The target is an AraC family transcriptional regulator from Rhodobacterales.

Target sequence: MTRHDHPAATYEARIRRVTRYIVDTPDGDLSLDALADVAAMSRFHFHRVYAAMTGETVAQAVRRLRLHRAGKWLVQGVIR

Starting minibinder sequence: SKELEAEIRSDILSLAEKLVEILLKPGSTLRAAQELERFMKRFKKKYKKATGSAGRLVRRLMSLLSNLLGLIKRLAAADAADAAANNQ

Here is the predicted structure of the unmutated complex.
């Protein structure tokens, strides 16, 4: 259970918001700067917090989600 | 034949859906490459004797899968290099 103090409680919420944004908007701007803006954190703080909470860097996540998008494109092309 | 081409497309669709699911998880790029590589071996063997339009479809799809596998392997290598160079 997170406590009510603003910085600790919001880090989890901010990272969840970024994760949902990446999943929900794979065609969107997924640069480190854009995702840090979604998290309302500075670029360096966001990068560190993201890696600590997810176990991968933001760069790794962006590469992975680009592949996820390529996989969806393949599905659409095969159906046609 | 139309039935064979439909089966070929169904197999690829199943793979693509599986890769999409794998790639939603952090750290999954190497796992996705392994899954794709296993599938490509089975797919090539299953359709080895396909001829005509079905054979052309198999060749085209194998080419696309090979390009995708190469990309996935490159990104897995980049992930490993970034982990070694970056601060985790």
């Amino acid at each position: 259970m997170t406590r009510h103090d603003h910085p600790a409680a919001t880090y989890e919420a901010r990272i969840r918001r970024v994760t949902r944004y990446i999943v929900d908007t794979p065609d969107g701007d997924l640069s480190l700067d854009a995702l840090a803006d979604v998290a309302a954190m500075s670029r360096f703080h966001f990068h560190r917090v993201y890696a600590a909470m997810t176990g991968e860097t933001v760069a790794q996540a962006v590469r992975r989600l680009r592949l996820h998008r390529a996989g969806k494109w393949l599905v659409q092309g095969v159906i046609r | 034949s139309k039935e064979l081409e439909a089966e070929i497309r169904s197999d690829i669709l199943s793979l693509a859906e599986k890769l999409v699911e794998i790639l939603l998880k952090p750290g999954s790029t190497l796992r996705a490459a392994q899954e794709l590589e296993r599938f490509m071996k089975r797919f090539k063997k299953k359709y080895k004797k396909a001829t005509g339009s079905a054979g052309r479809l198999v060749r085209r799809l194998m080419s696309l899968l090979s390009n995708l596998l190469g990309l996935i392997k490159r990104l897995a290598a980049a992930d490993a290099a970034d982990a070694a160079a970056n601060n985790q």

All structures and effects on binding here are computed predictions, not measurements.

Round 1. With P26→E in place in the binder, predicted binding falls. The mutation trades a rigid loop proline for a flexible, charged side chain. Neither version has a reliable placement on the target, so contacts cannot explain the drop. The starting design remains the running best.

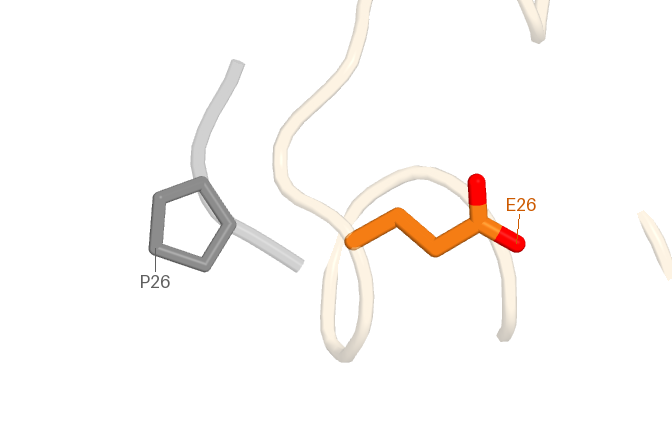
P26→E, with the old binder laid onto the new pose, the old side chain gray and the new one orange; target residues, blue in close-ups, are too distant to be drawn. Throughout, dashed lines are the polar contacts of just the one model drawn; the description keeps to bonds found in a majority of the models.

Round 2. For R9→Q, the predicted effect on binding is about null. The binder's first helix loses a positive charge but keeps a long polar side chain. How the binder sits on the target stays uncertain, and R9 is retained.

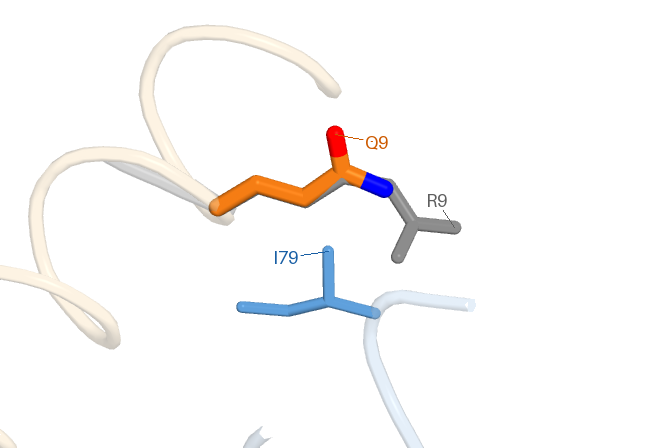
R9→Q near target I79, with the old binder laid onto the new pose.

Round 3. The L13→W + P26→H variant, set against the running best, is a weaker predicted binder. It puts aromatic rings in the first helix and the following loop. With no trustworthy complex before or after, the loss cannot be traced to a contact or to either mutation alone. Both are dropped.

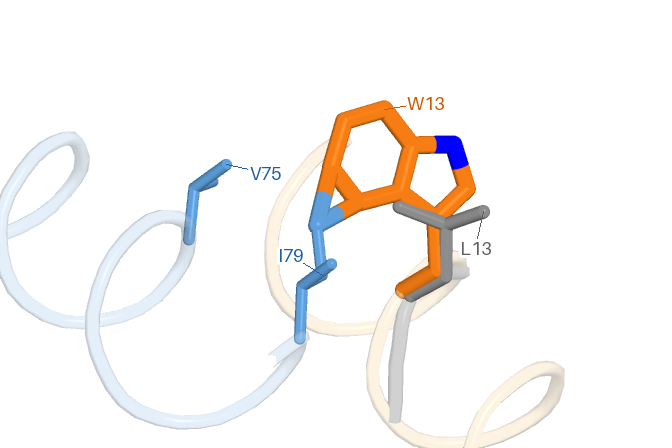
L13→W near target V75 and I79, with the old binder laid onto the new pose.

Round 4. K25→T + L68→F is evaluated, and the result is predicted to bind far more tightly than the running best. The binder now takes a well-defined position. F68, on its third helix, lies against target A70 and G71, while T25 in the loop only grazes target R64. Alanine and glycine leave a shallow patch on a helix, which a broad phenyl ring plausibly covers well, but neither mutation is tested alone and the credit belongs to the pair. This variant becomes the running best.

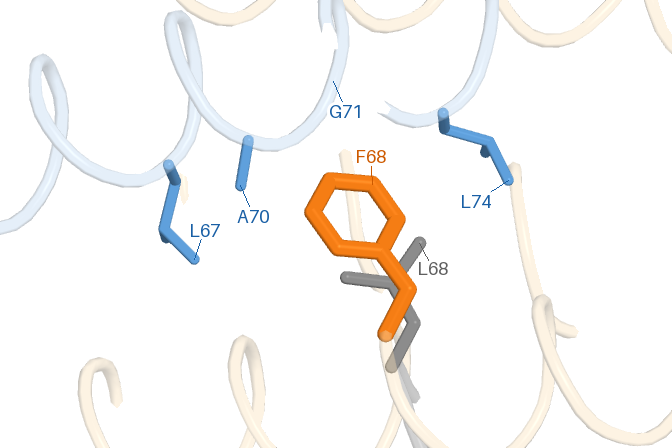
L68→F with target L67, A70, G71 and L74.

Round 5. If S28→F goes ahead, the running best is expected to be the better binder. S28, on the binder's second helix, brushes target R64, whereas the phenylalanine finds no lasting partner. Elsewhere, binder F68 picks up target L67 and binder V20 loses target G71. The ring may nudge the interface while adding nothing of its own. S28 stays.

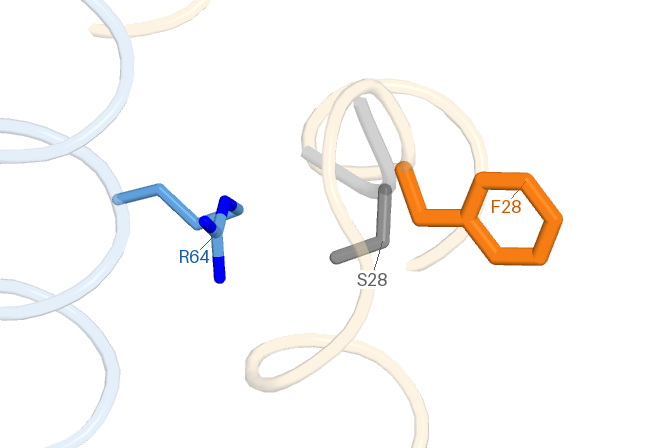
S28→F with target R64.

Round 6. With V20→Q + P26→E, modelled binding goes down sharply. In the running best, binder V20 nestles among target H68, G71 and K72, and binder P26 rests on target T54 and E56. The variant has no dependable placement at all. Glutamine may be too long and polar for the valine's niche, and glutamate may repel target E56, though the two effects cannot be separated. Neither mutation is kept.

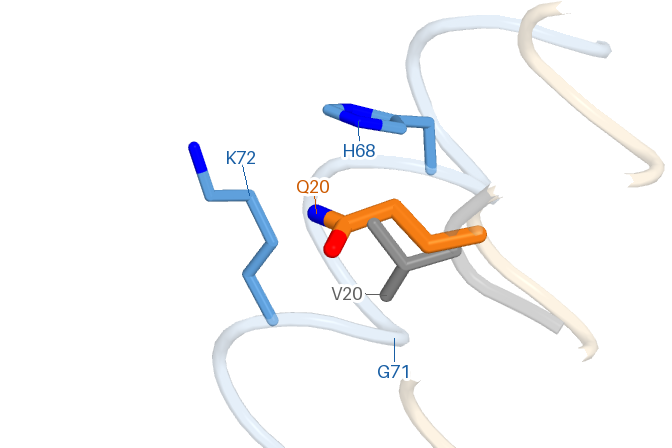
V20→Q with target H68, G71 and K72, the variant laid onto the earlier design's pose.

Round 7. With L64→R in place, predicted binding falls. L64, on the binder's third helix, leans on target L74. Arginine instead reaches target G77, touching it and hydrogen bonding to its backbone. The new polar bond apparently does not repay the loss of hydrophobic contact between two leucines, and L64 stays.

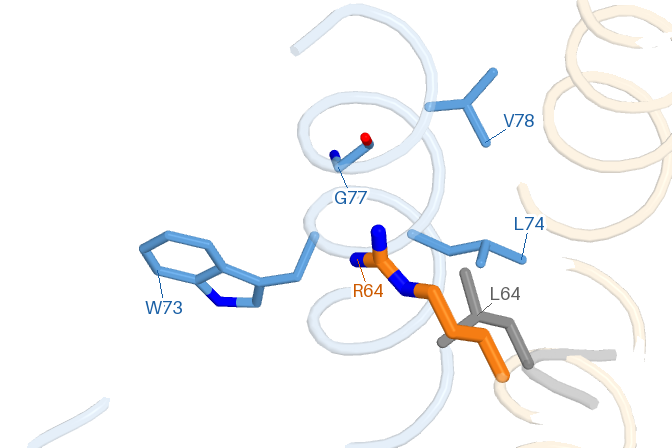
L64→R with target W73, L74, G77 and V78.

Round 8. For D82→N, the computed effect on binding is unfavorable. D82, late in the binder's third helix, forms a salt bridge with target R63. Asparagine has nearly the same shape but no charge, and it merely skims target Q60. Binder A78 also loses its contact with target R63. This suggests that the negative charge holds this end of the helix in place. D82 is retained.

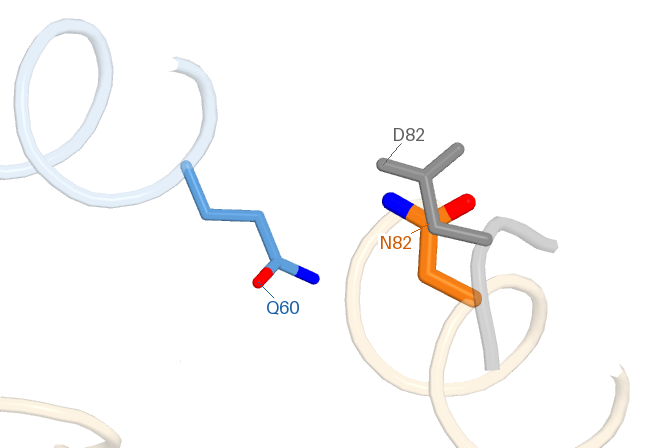
D82→N near target Q60, with the old binder laid onto the new pose.

Round 9. The L24→Q variant, set against the running best, is a weaker predicted binder. L24 ends the binder's first helix, where its backbone hydrogen bonds to target R64 and its side chain lies on target H68. Glutamine keeps the backbone bond but gives up the histidine, and binder L64 parts from target L74. The leucine's nonpolar surface seems to matter, and it stays.

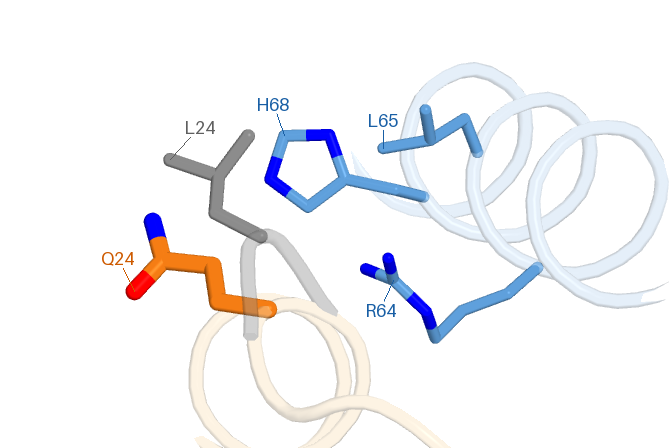
L24→Q with target R64, L65 and H68.

Round 10. L24→K is evaluated, and the result is predicted to bind more loosely than the running best. Again the backbone bond to target R64 survives and the contact with target H68 disappears, this time with no loss elsewhere. Two polar replacements share that defect, which points to leucine against the histidine ring as the useful feature. The running best is unchanged.

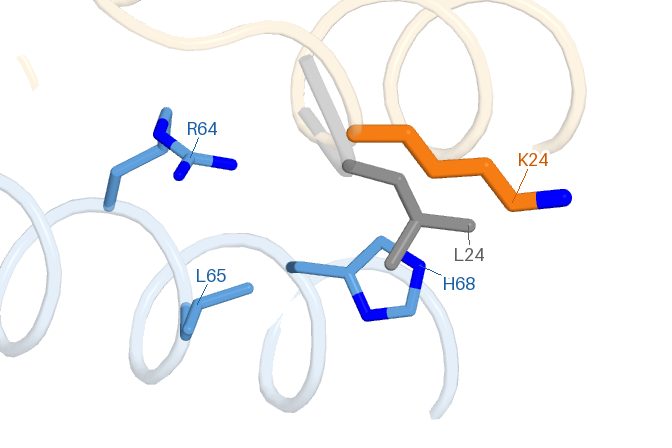
L24→K with target R64, L65 and H68.

Round 11. If G27→Y goes ahead, the running best is expected to remain the better binder. G27 in the binder's loop makes a backbone hydrogen bond to target E56. Tyrosine keeps it, lies against target G55 and E56, and adds a hydrogen bond to the backbone of that glycine. These extra contacts do not explain the decline. The mutation is set aside.

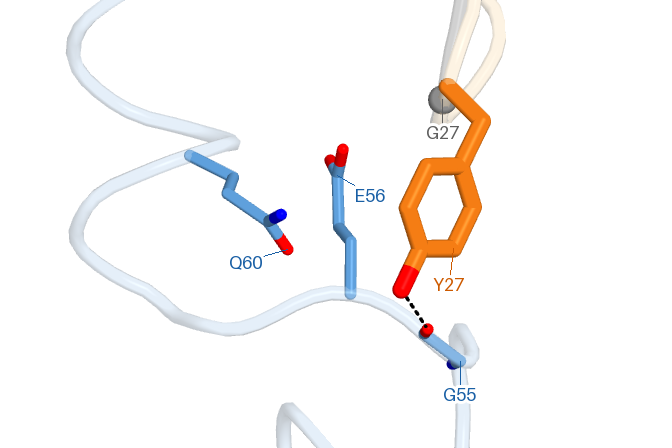
G27→Y with target G55, E56 and Q60.

Round 12. With T29→I, modelled binding goes up. T29, on the binder's second helix, hardly reaches target R64 and L67, while isoleucine settles against both and against target R63. It is branched like threonine but larger and without a hydroxyl, which likely suits a surface made of a leucine and the hydrocarbon stems of two arginines. I29 joins the running best.

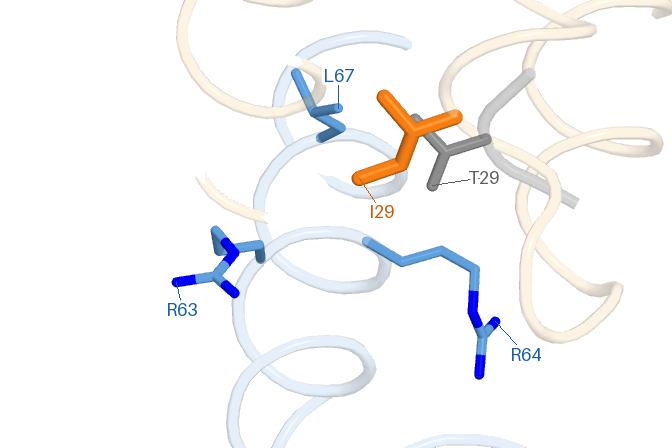
T29→I with target R63, R64 and L67.

Round 13. With I72→L in place, predicted binding stays about level. Either isomer on the binder's third helix meets target L67. Binder F68 loses its contact with target L74 at no evident cost. Position 72 seems indifferent to where the side chain branches, and I72 is retained.

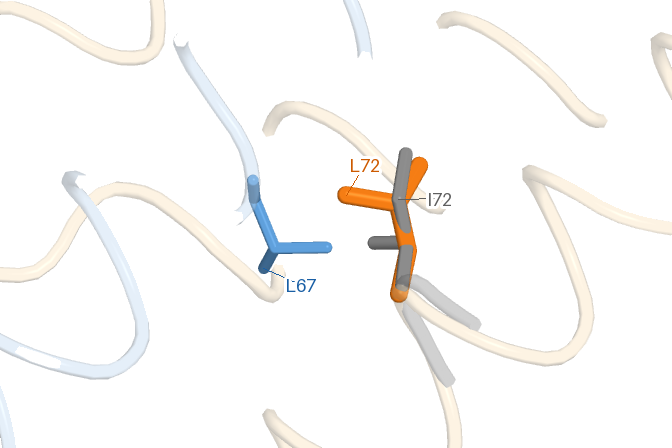
I72→L with target L67.

Round 14. For V20→Q + I29→W, the computed effect on binding is strongly unfavorable. Beforehand, binder V20 contacts target H68, G71 and K72, and binder I29 contacts target R63, R64 and L67. Afterward the complex can no longer be placed with confidence. Both variants carrying Q20 end this way, which casts suspicion on it, but it never appears alone, and tryptophan could also crowd position 29. Both mutations are dropped.

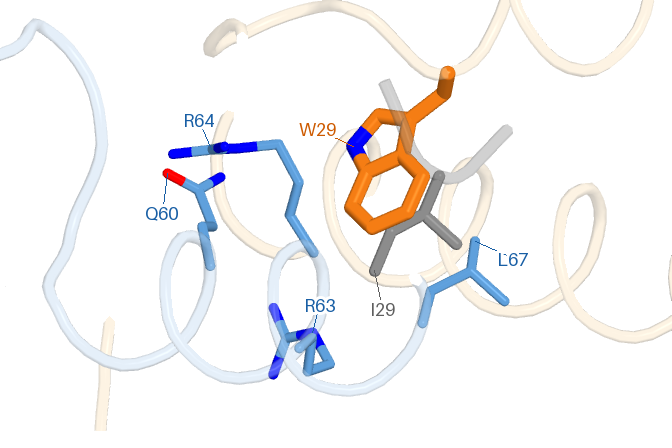
I29→W with target Q60, R63, R64 and L67.

Round 15. The L13→I variant, set against the running best, is predicted to be a roughly equivalent binder. L13, on the binder's first helix, touches target V75, V78 and I79, and isoleucine keeps the latter two. That much hydrophobic contact appears to be enough here. With nothing gained, L13 stays.

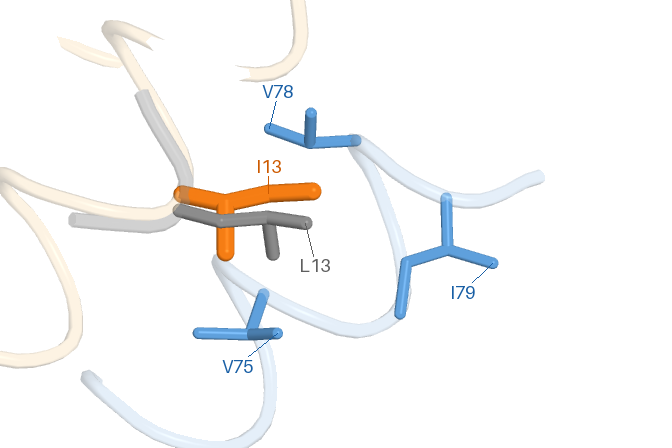
L13→I with target V75, V78 and I79.

Round 16. I12→A is evaluated, and the result is predicted to bind far more tightly than the running best. Both side chains touch target V78 from the binder's first helix, and the gains appear on its third helix. There R60 now hydrogen bonds to the backbones of target G77 and R80, and binder L64 meets target G77. A plausible reading is that trimming isoleucine to a methyl group makes room for the end of the target chain to settle against the binder. A12 is carried forward.

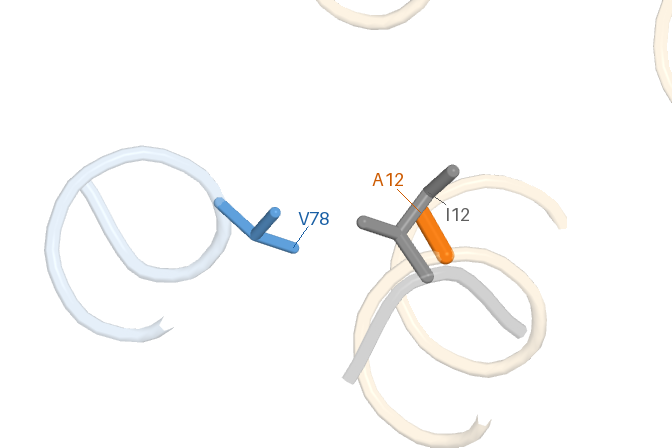
I12→A with target V78.

Round 17. If I72→L goes ahead alongside A12, the running best is expected to be roughly matched. Leucine again preserves this position's contact with target L67, although binder F68 and L71 both lose theirs with that residue. As in round 13, the neighbors seem able to adjust at little cost. I72 stays.

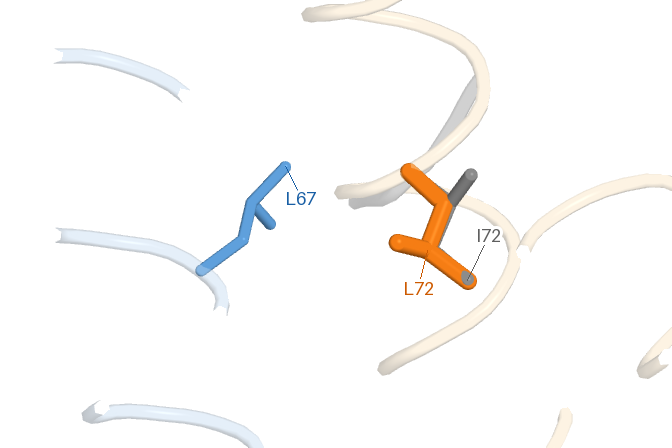
I72→L with target L67.

Round 18. With G27→R + A78→E, modelled binding more or less stays put. In the binder's loop, R27 keeps the backbone bond to target E56, now rests against it, and hydrogen bonds to the backbone of target G55. On the third helix, E78 keeps alanine's contact with target R63 and adds a salt bridge to it. The new bonds bring no net benefit, perhaps because they compete with water or because the mutations offset each other. Neither is kept.

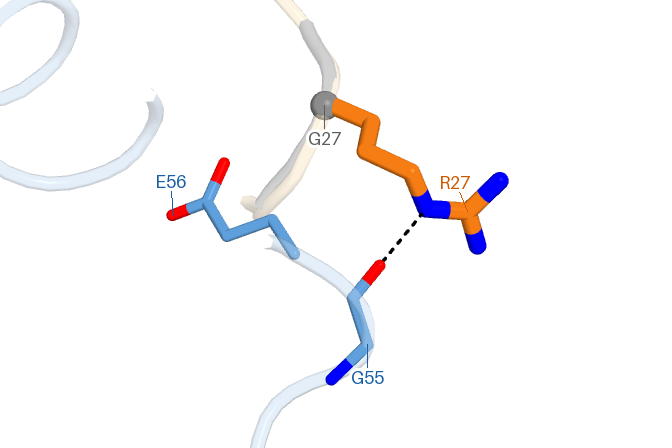
G27→R with target G55 and E56.

The best design overall is the one from round 16, carrying I12→A + K25→T + T29→I + L68→F. It has a confidently modelled interface and is predicted to bind far better than the start.

Its sequence: SKELEAEIRSDALSLAEKLVEILLTPGSILRAAQELERFMKRFKKKYKKATGSAGRLVRRLMSLLSNFLGLIKRLAAADAADAAANNQ

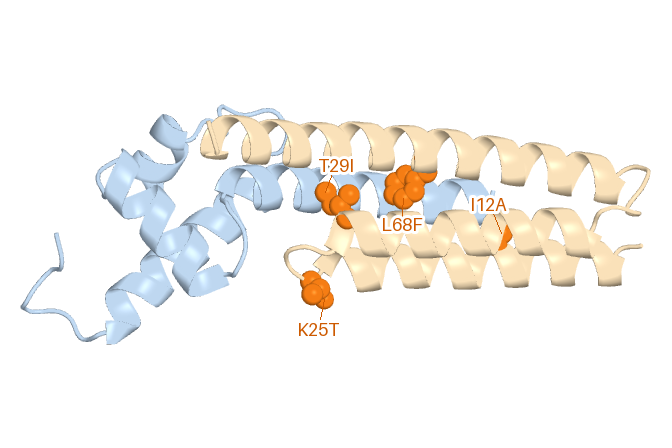
The whole final complex, with the target pale blue, the binder pale orange and the side chains that differ from the start as orange spheres.

The predictions favor a binder that covers the target helix from R63 to I79 with nonpolar side chains of fitting size. At the center, binder F68 spreads its ring over target L67, A70, G71 and L74, in a design that also carries T25. Binder I29 covers target R63, R64 and L67, the compact V20 sits by target G71, and L24 lies on target H68. Leucine and isoleucine serve about equally at binder positions 13 and 72. Position 12 does better small, with alanine facing target V78 while binder R60 bonds to the nearby target backbone. Around this core, the favored design keeps an acidic D82, which joins binder D79 in salt bridges to target R63, and backbone hydrogen bonds from binder L23 and L24 to target R64 and from binder G27 to target E56.

The predictions argue against polar replacements for binder L24 or L64, removing the charge at 82, and large aromatic rings at 27 or 28. Glutamine at 20 and tryptophan at 29 are suspect, though seen only in combinations, and no variant that replaces P26 fares well. Extra hydrogen bonds or salt bridges at the rim do not by themselves ensure better predicted binding.